Engineer: The target is TATA-box-binding protein: MPQTKPIVSIENVVASASVDQRMDLNEITRKFADVEYHPDQFPGLVFRIKSPKTATLIFSSGKMVCTGAKSETMSRKAVKLVVQQLRKGGIKVKRCSCNYSEYCSLN

The starting nanobody is: EVQLVESGGGLVQPGGSLRLSCAASGRLSSNSIMAWYRQAPGKGRELVAGISYGGTTDYADSVKGRFTISRDNAKNTLYLQMNSLRPEDTAVYYCAALQNIYGLALVLALYLLLYWGQGTLVTVSS

The two are predicted to dock like this:
Amino acid sequence: MPQTKPIVSIENVVASASVDQRMDLNEITRKFADVEYHPDQFPGLVFRIKSPKTATLIFSSGKMVCTGAKSETMSRKAVKLVVQQLRKGGIKVKRCSCNYSEYCSLN
Amino acid sequence: EVQLVESGGGLVQPGGSLRLSCAASGRLSSNSIMAWYRQAPGKGRELVAGISYGGTTDYADSVKGRFTISRDNAKNTLYLQMNSLRPEDTAVYYCAALQNIYGLALVLALYLLLYWGQGTLVTVSS
């Protein structure tokens, strides 16, 4: 929608999501080598994906915030990939719902 | 696509000062979030300071009053003025950035940085 002028290109999309459950961030840290979790400094765990290049904050409440995707479609894919990787790594993850937020800059 | 190159690291005595620079190139646009992180030997990366495009800053408690983050938006360059340096400030310092995210608080954005430099070593030793 409204990409008709010179002018708006989407450089970053923020998605919020929830898995409607509590998450054990220590368990995730034990099972995944590439996550960052320092609860004495910040309550969220950072899960990074290389393709699409994204970072996702995961909170113990089940809330998630994903940034770095350049379209809504890729943002949804990134969140799905995080959930899929968590499940493949043995983390019980229930239904995920996702809201879309958009950031645009001229290119 | 976005490249960040740090400079200004070196050996300095306790109590001394250094100024780090980070040149950004590529398509890091005019509404970006930028930050300095550091990693001491054997430790994880930690946030040092962050700055919004509009100049709002956030500092780690361990550096407040001693370090000043700033940016030159016209030159697409990030700076860290480090004064009263201590041996515990010894680390590799990394520049990092994220395209601005409307509605996302700076404190959260600083844990979502996507672009990282190669680092510059700061050693504080007598």

Analyst: All structures and effects on binding are computed estimates, untested by experiment.

Engineer: Numbering each chain sequentially, the first design edits the binder's CDR3 loop: Asn100 to Pro, Leu113 to Trp and Tyr115 to Val. What happens?

Analyst: Asn100 rests against target Tyr103, Leu113 makes a backbone hydrogen bond to target Arg48, and Tyr115 grazes target Lys53. The predicted loss is large, with no reliable placement of the binder. No single edit can be blamed, and the start remains the reference.

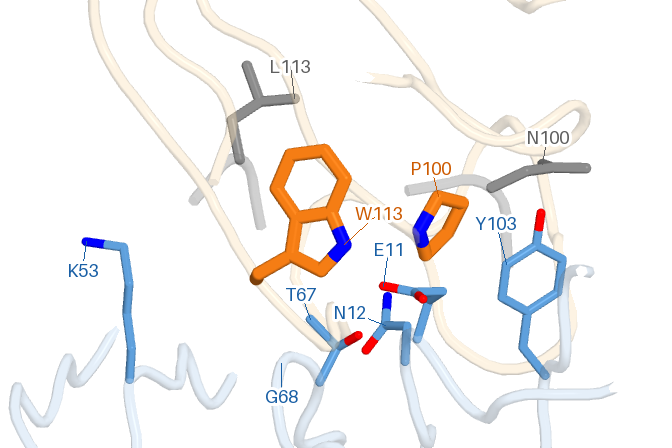
Asn100 to Pro and Leu113 to Trp, overlaid on the reference pose near target Asn12 and Lys53, with old side chains gray, new ones orange and target residues blue. Each close-up shows one of several predicted models, with close polar atoms joined by dashes; the discussion ignores those that don't recur across predictions.

Engineer: What about Asn100 to Ile, Ile101 to Tyr and Tyr111 to Ile?

Analyst: Asn100 meets target Tyr103, Ile101 skims target Asn12, Val14, Thr67 and Tyr103, and Tyr111 lies against target Phe42. The modelled interface deteriorates sharply, leaving new contacts uncertain. Losing aromatic packing may contribute.

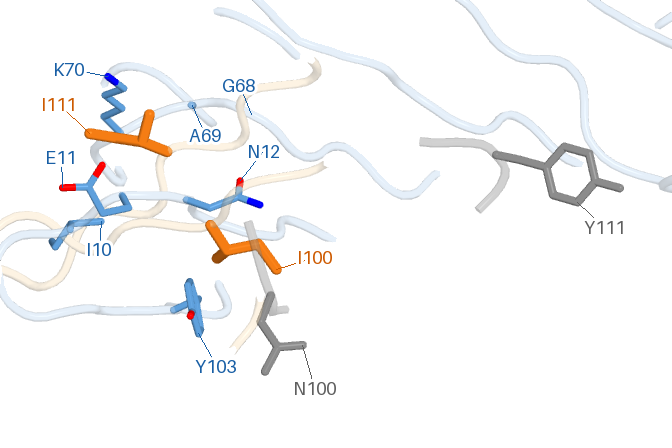
Tyr111 to Ile and Asn100 to Ile, overlaid on the reference pose near target Asn12 and Tyr103.

Engineer: And Tyr111 to Leu alone, at that contact with target Phe42?

Analyst: It is predicted to diminish binding greatly, and no dependable pose emerges. Leucine is hydrophobic too, so tyrosine's shape or hydroxyl probably matters.

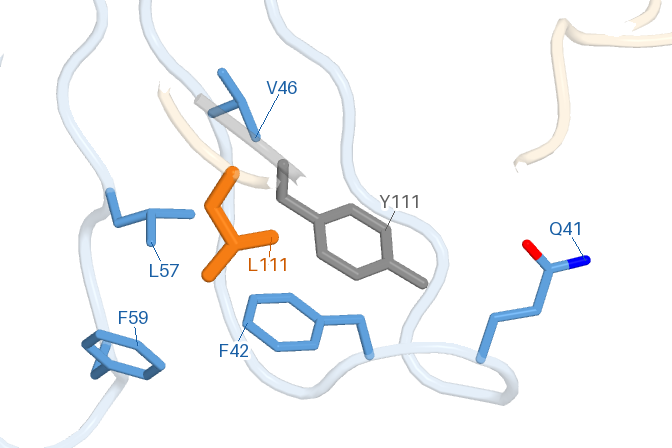
Tyr111 to Leu, overlaid on the reference pose near target Phe42 and Leu57.

Engineer: Val107 in CDR3 only brushes target Phe42. What does Val107 to Lys do?

Analyst: It gives a predicted gain and becomes the reference. Lysine touches Phe42 just as lightly, so the contacts don't explain why.

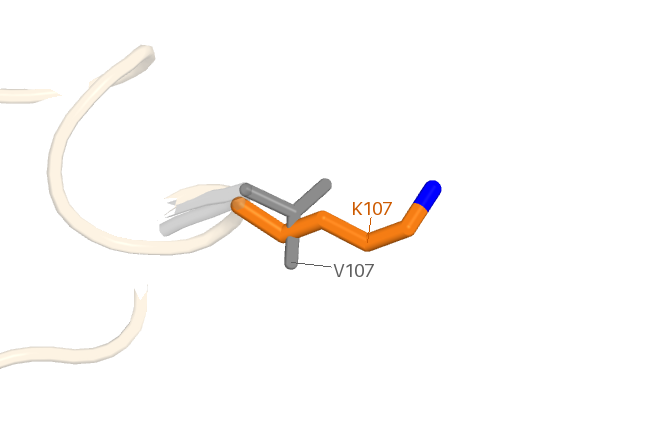
Val107 to Lys, with no target residue close enough to draw.

Engineer: Next, Tyr102 to Asp and Tyr115 to Glu, both in CDR3?

Analyst: In this reference, Tyr102 has no stable partner and Tyr115 grazes target Lys53. The modelled interface improves, and both edits carry forward. Asp102 brushes target Ser105, while Glu115 forms a salt bridge with Lys53, against which binder Leu114 now packs. Charge pairing plausibly helps, though neither edit is isolated.

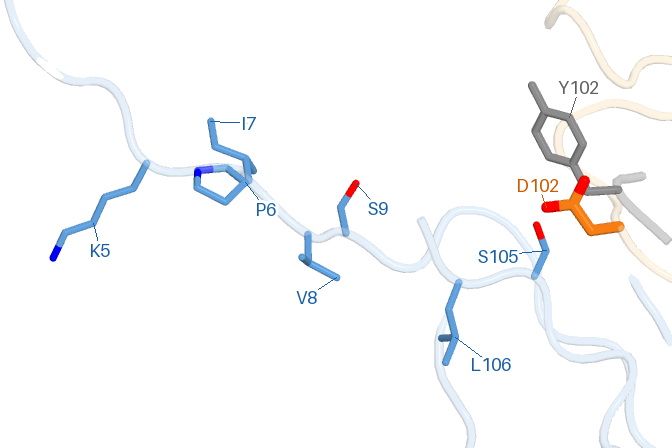
Tyr102 to Asp near target Ser105 and Leu106.

Engineer: How about Gln99 to Tyr with Tyr111 to Trp?

Analyst: Gln99, also in CDR3, has a backbone hydrogen bond to target Asn12, and Tyr111 now contacts target Phe42 and Leu57. A large predicted loss follows, without a trustworthy pose. Either larger side chain could crowd the interface.

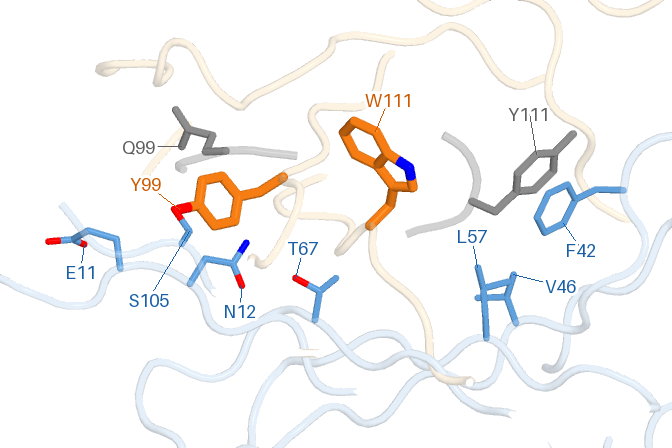
Tyr111 to Trp and Gln99 to Tyr, overlaid on the reference pose near target Phe42 and Asn12.

Engineer: And Tyr111 to Leu on this reference, where the ring meets target Phe42 and Leu57?

Analyst: The modelled interface again deteriorates badly, and placement is uncertain. Leucine apparently cannot replace the flat ring in either background.

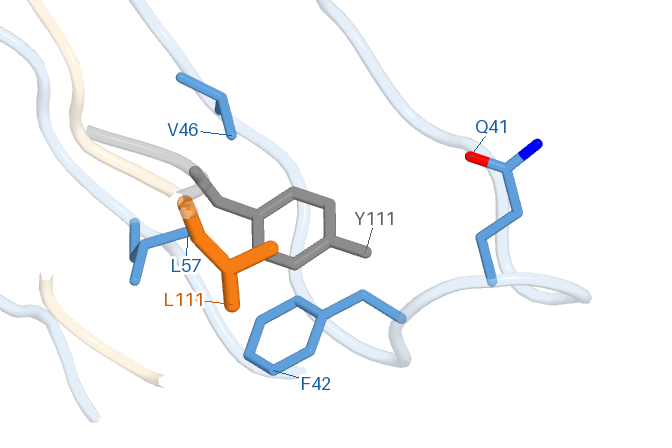
Tyr111 to Leu near target Phe42, Val46 and Leu57.

Engineer: What of Gly103 to Met, Leu108 to Ile and Leu113 to Glu, all in CDR3?

Analyst: Gly103 has no consistent contact, Leu108 sits against target Phe42 and Leu57, and Leu113 has its backbone bond to target Arg48. These edits are predicted to diminish binding severely. With no credible pose, the cause stays unresolved.

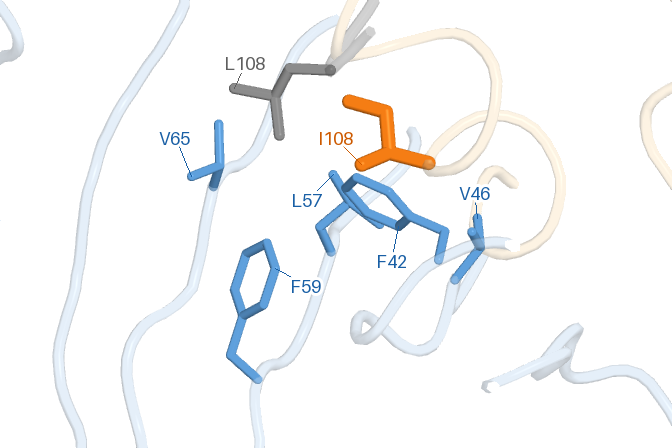
Leu108 to Ile, overlaid on the reference pose near target Phe42 and Leu57.

Engineer: Then Ile33 to Val in CDR1, with Asp102 to Gly and Glu115 to Asp?

Analyst: Ile33 lacks a steady partner, Asp102 brushes target Ser105, and Glu115 pairs with target Lys53. This design is predicted to boost binding and becomes the reference. Val33 still lacks a partner, Gly102 skims target Glu102 and Cys104, and Asp115 keeps the salt bridge. Binder Leu104 gains packing against target Val14, while Gln99 loses its bond to target Asn12 and Asn100 its packing against target Glu11. Glycine may let the loop resettle, but the credit cannot be divided.

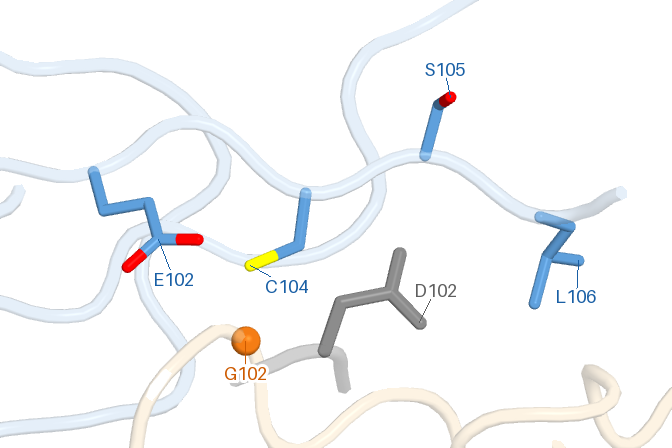
Asp102 to Gly near target Glu102 and Cys104.

Engineer: What does Leu114 to Asp do?

Analyst: This CDR3 leucine has a backbone bond to target Lys53 and nestles against target Thr54, Ala55 and Gly68. The predicted loss is large, with no settled pose. Burying a carboxylate in that uncharged patch is probably costly.

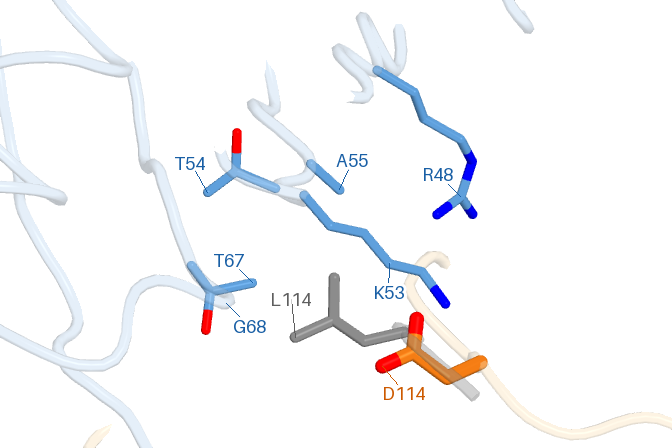
Leu114 to Asp near target Lys53, Thr54 and Ala55.

Engineer: And Leu113 to Arg, at the backbone bond to target Arg48?

Analyst: The modelled interface deteriorates severely, and new contacts cannot be assigned. Repulsion from Arg48 is possible, but the design containing Glu113 also fares poorly, so leucine may instead support the loop's shape.

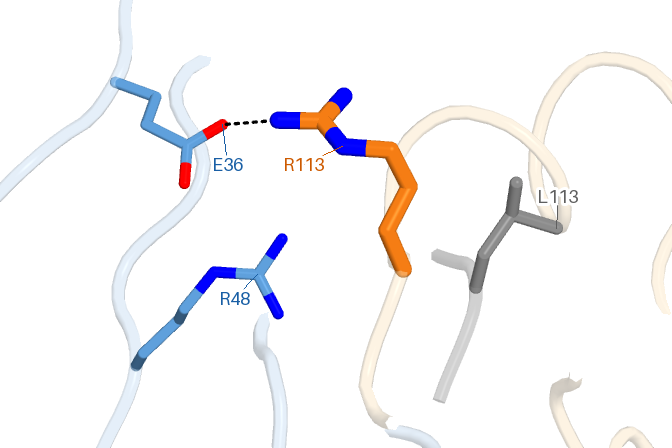
Leu113 to Arg near target Glu36 and Arg48.

Engineer: How do Gly102 to Tyr, Leu112 to Ile and Leu114 to Gln fare?

Analyst: Gly102 skims target Glu102 and Cys104. Leu112 covers target Ala55, Thr56, Leu57, Val65 and Thr67, with a backbone bond to Thr67, and Leu114 covers the adjoining patch. The predicted loss is heavy and the pose unreliable. Disturbed packing at either leucine could be responsible.

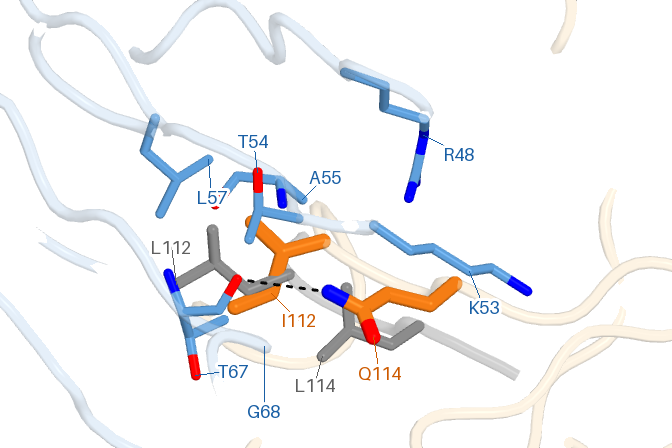
Leu112 to Ile and Leu114 to Gln near target Ala55, Leu57 and Thr67.

Engineer: Binder Ile101 just grazes target Val14. What about Ile101 to Trp?

Analyst: It is predicted to diminish binding greatly. Tryptophan makes only glancing contact with target Asn12 and Val14, which doesn't account for so large an effect.

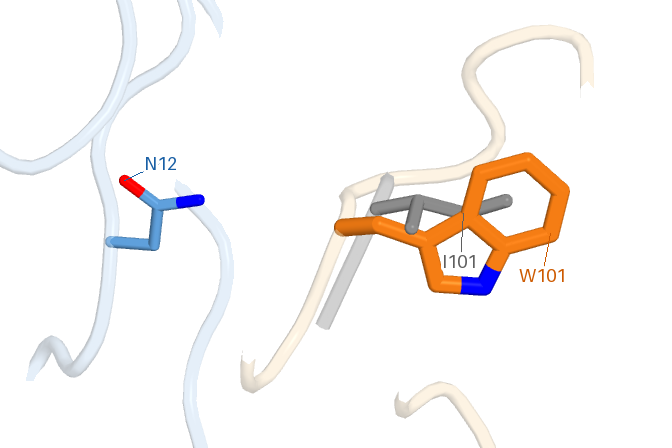
Ile101 to Trp near target Asn12.

Engineer: And Gly102 to Arg, where glycine lightly touches target Glu102 and Cys104?

Analyst: That is a predicted loss. Arg102 packs against target Tyr103, and binder Leu98, Gln99 and Asn100 gain contacts with target Thr67, Asn12 and Glu11, respectively. However, Asn100 loses its backbone bond to Asn12, and binder Glu1 its salt bridge with target Lys53. Arginine seems to shift the loop unfavorably despite the added contacts.

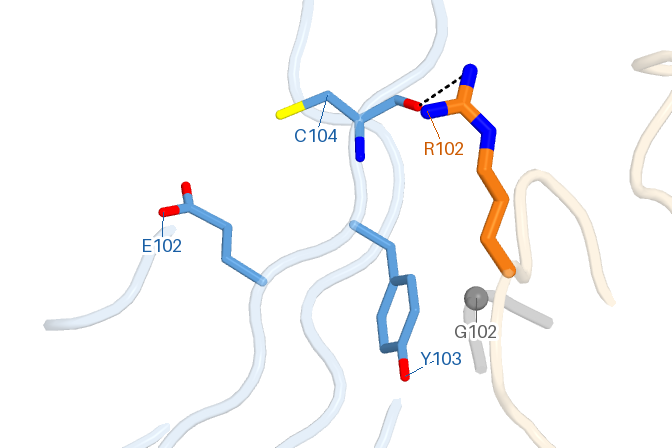
Gly102 to Arg near target Glu102, Tyr103 and Cys104.

Engineer: What about Arg27 to Tyr in CDR1, with Leu98 to Ile and Gly103 to Thr in CDR3?

Analyst: Arg27 brushes target Asn107, Leu98 grazes target Asn12 and Thr67, and Gly103 now has a backbone bond to target Glu102. The modelled interface deteriorates. Tyr27 packs against Asn107, Ile98 skims Thr67, and binder Gln99 regains its bond to Asn12. Thr103 loses the Glu102 bond, possibly outweighing the additions.

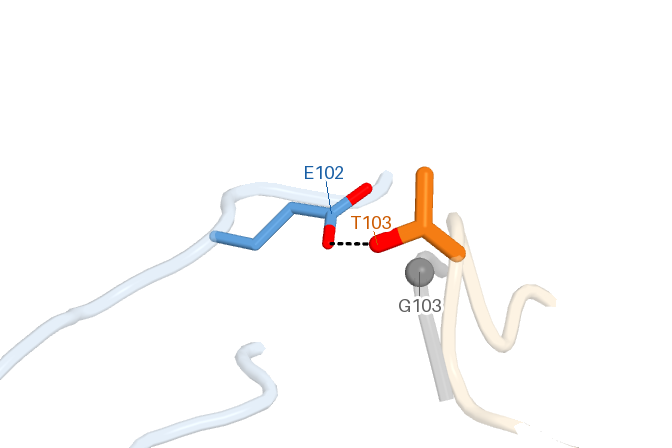
Gly103 to Thr near target Glu102.

Engineer: And Ile101 to Leu with Gly103 to Ala?

Analyst: Ile101 grazes target Val14, and Gly103 bonds to target Glu102. The pair is predicted to diminish binding. Leu101 brushes target Asn12 and Val14, Ala103 loses the bond, and binder Leu104 stops packing against Val14. The loop may need glycine's flexibility here, though that edit isn't isolated.

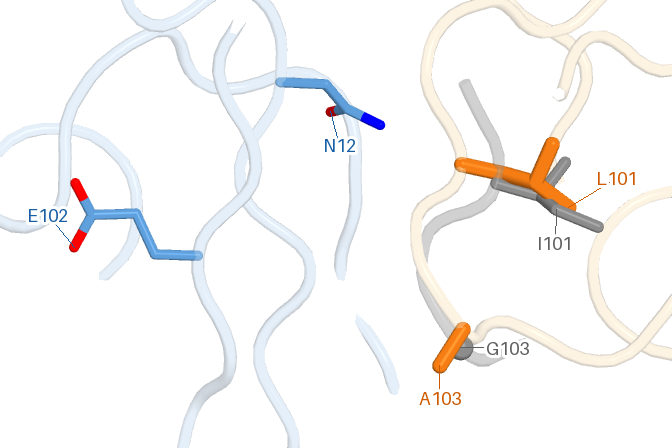
Ile101 to Leu and Gly103 to Ala near target Asn12 and Glu102.

Engineer: How about Arg27 to Ser, Gly103 to Tyr and Leu114 to Lys?

Analyst: Arg27 skims target Asn107, Gly103 bonds to target Glu102, and Leu114 covers the patch around target Ala55. The predicted loss is large, with no convincing placement. Lysine might suit that patch as poorly as aspartate, but the other edits could contribute.

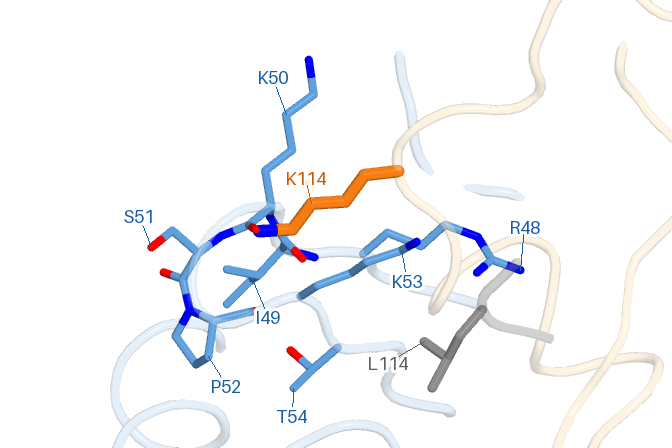
Leu114 to Lys, overlaid on the reference pose near target Arg48, Lys53 and Thr54.

Engineer: What follows from Gly103 to Arg and Lys107 to Phe?

Analyst: Gly103 holds its bond to target Glu102, while Lys107 scarcely reaches target Phe42. The modelled interface deteriorates sharply, and the pose is uncertain. Every design replacing Gly103 fares worse, though always with other edits present.

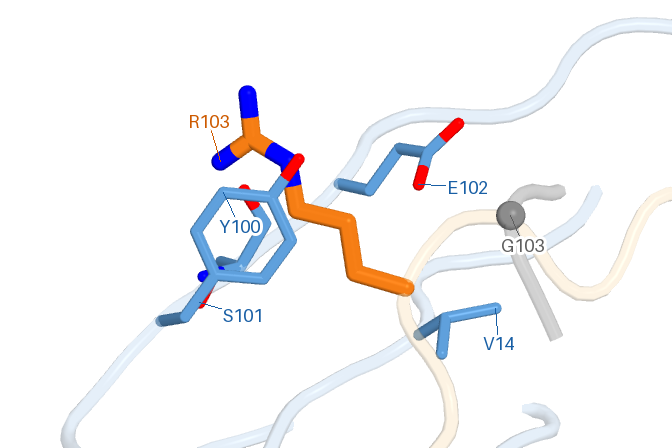
Gly103 to Arg, overlaid on the reference pose near target Val14 and Glu102.

Engineer: And Ser29 to Asn in CDR1, with Gly102 to Ser and Tyr111 to Gly?

Analyst: Ser29 brushes target Leu106 and Asn107, Gly102 skims target Glu102 and Cys104, and Tyr111 lies against target Phe42 and Leu57. The predicted loss is severe, without a dependable pose. Removing the ring is a plausible cause, given Tyr111 to Leu.

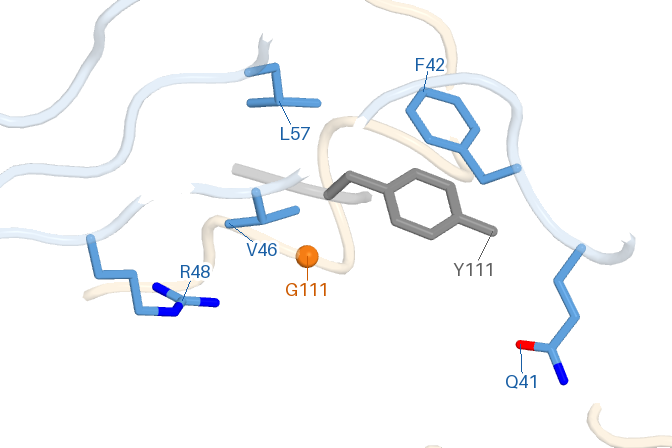
Tyr111 to Gly near target Phe42 and Leu57.

Engineer: Which design is best overall?

Analyst: The one carrying Ile33 to Val, Tyr102 to Gly, Val107 to Lys and Tyr115 to Asp, a large predicted gain over the start, with a confidently modelled interface: EVQLVESGGGLVQPGGSLRLSCAASGRLSSNSVMAWYRQAPGKGRELVAGISYGGTTDYADSVKGRFTISRDNAKNTLYLQMNSLRPEDTAVYYCAALQNIGGLALKLALYLLLDWGQGTLVTVSS

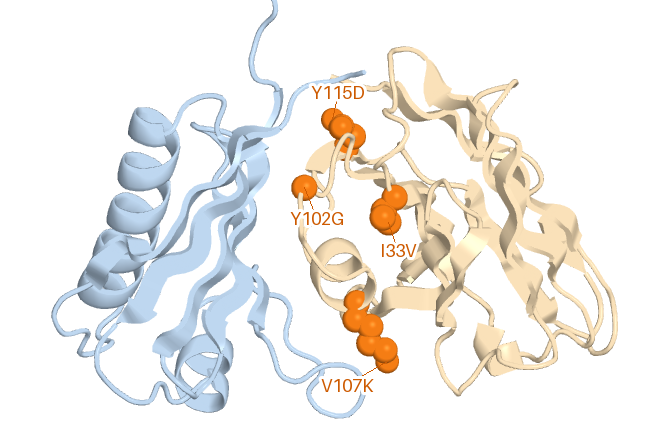
The whole final complex, with the target pale blue, the binder pale orange and side chains differing from the start as orange spheres.

Engineer: What does this target want from a binder?

Analyst: The predictions favor a hydrophobic CDR3 stretch across the target's strands and neighboring loop: binder Leu108 and Tyr111 against target Phe42 and Leu57, binder Leu112 and Leu114 around target Ala55, and binder Leu104 against target Val14. Backbone hydrogen bonds from binder positions 100, 103 and 112 to 114 pin the loop, while framework Glu1 and Arg45 pair with target Lys53 and Glu36.

On the binder, they also favor lysine at 107 and, less separably, an acidic residue at 115 facing target Lys53 and glycines at 102 and 103. They argue against replacing Tyr111, putting charge at 113 or 114, or adding bulk at 101 to 103.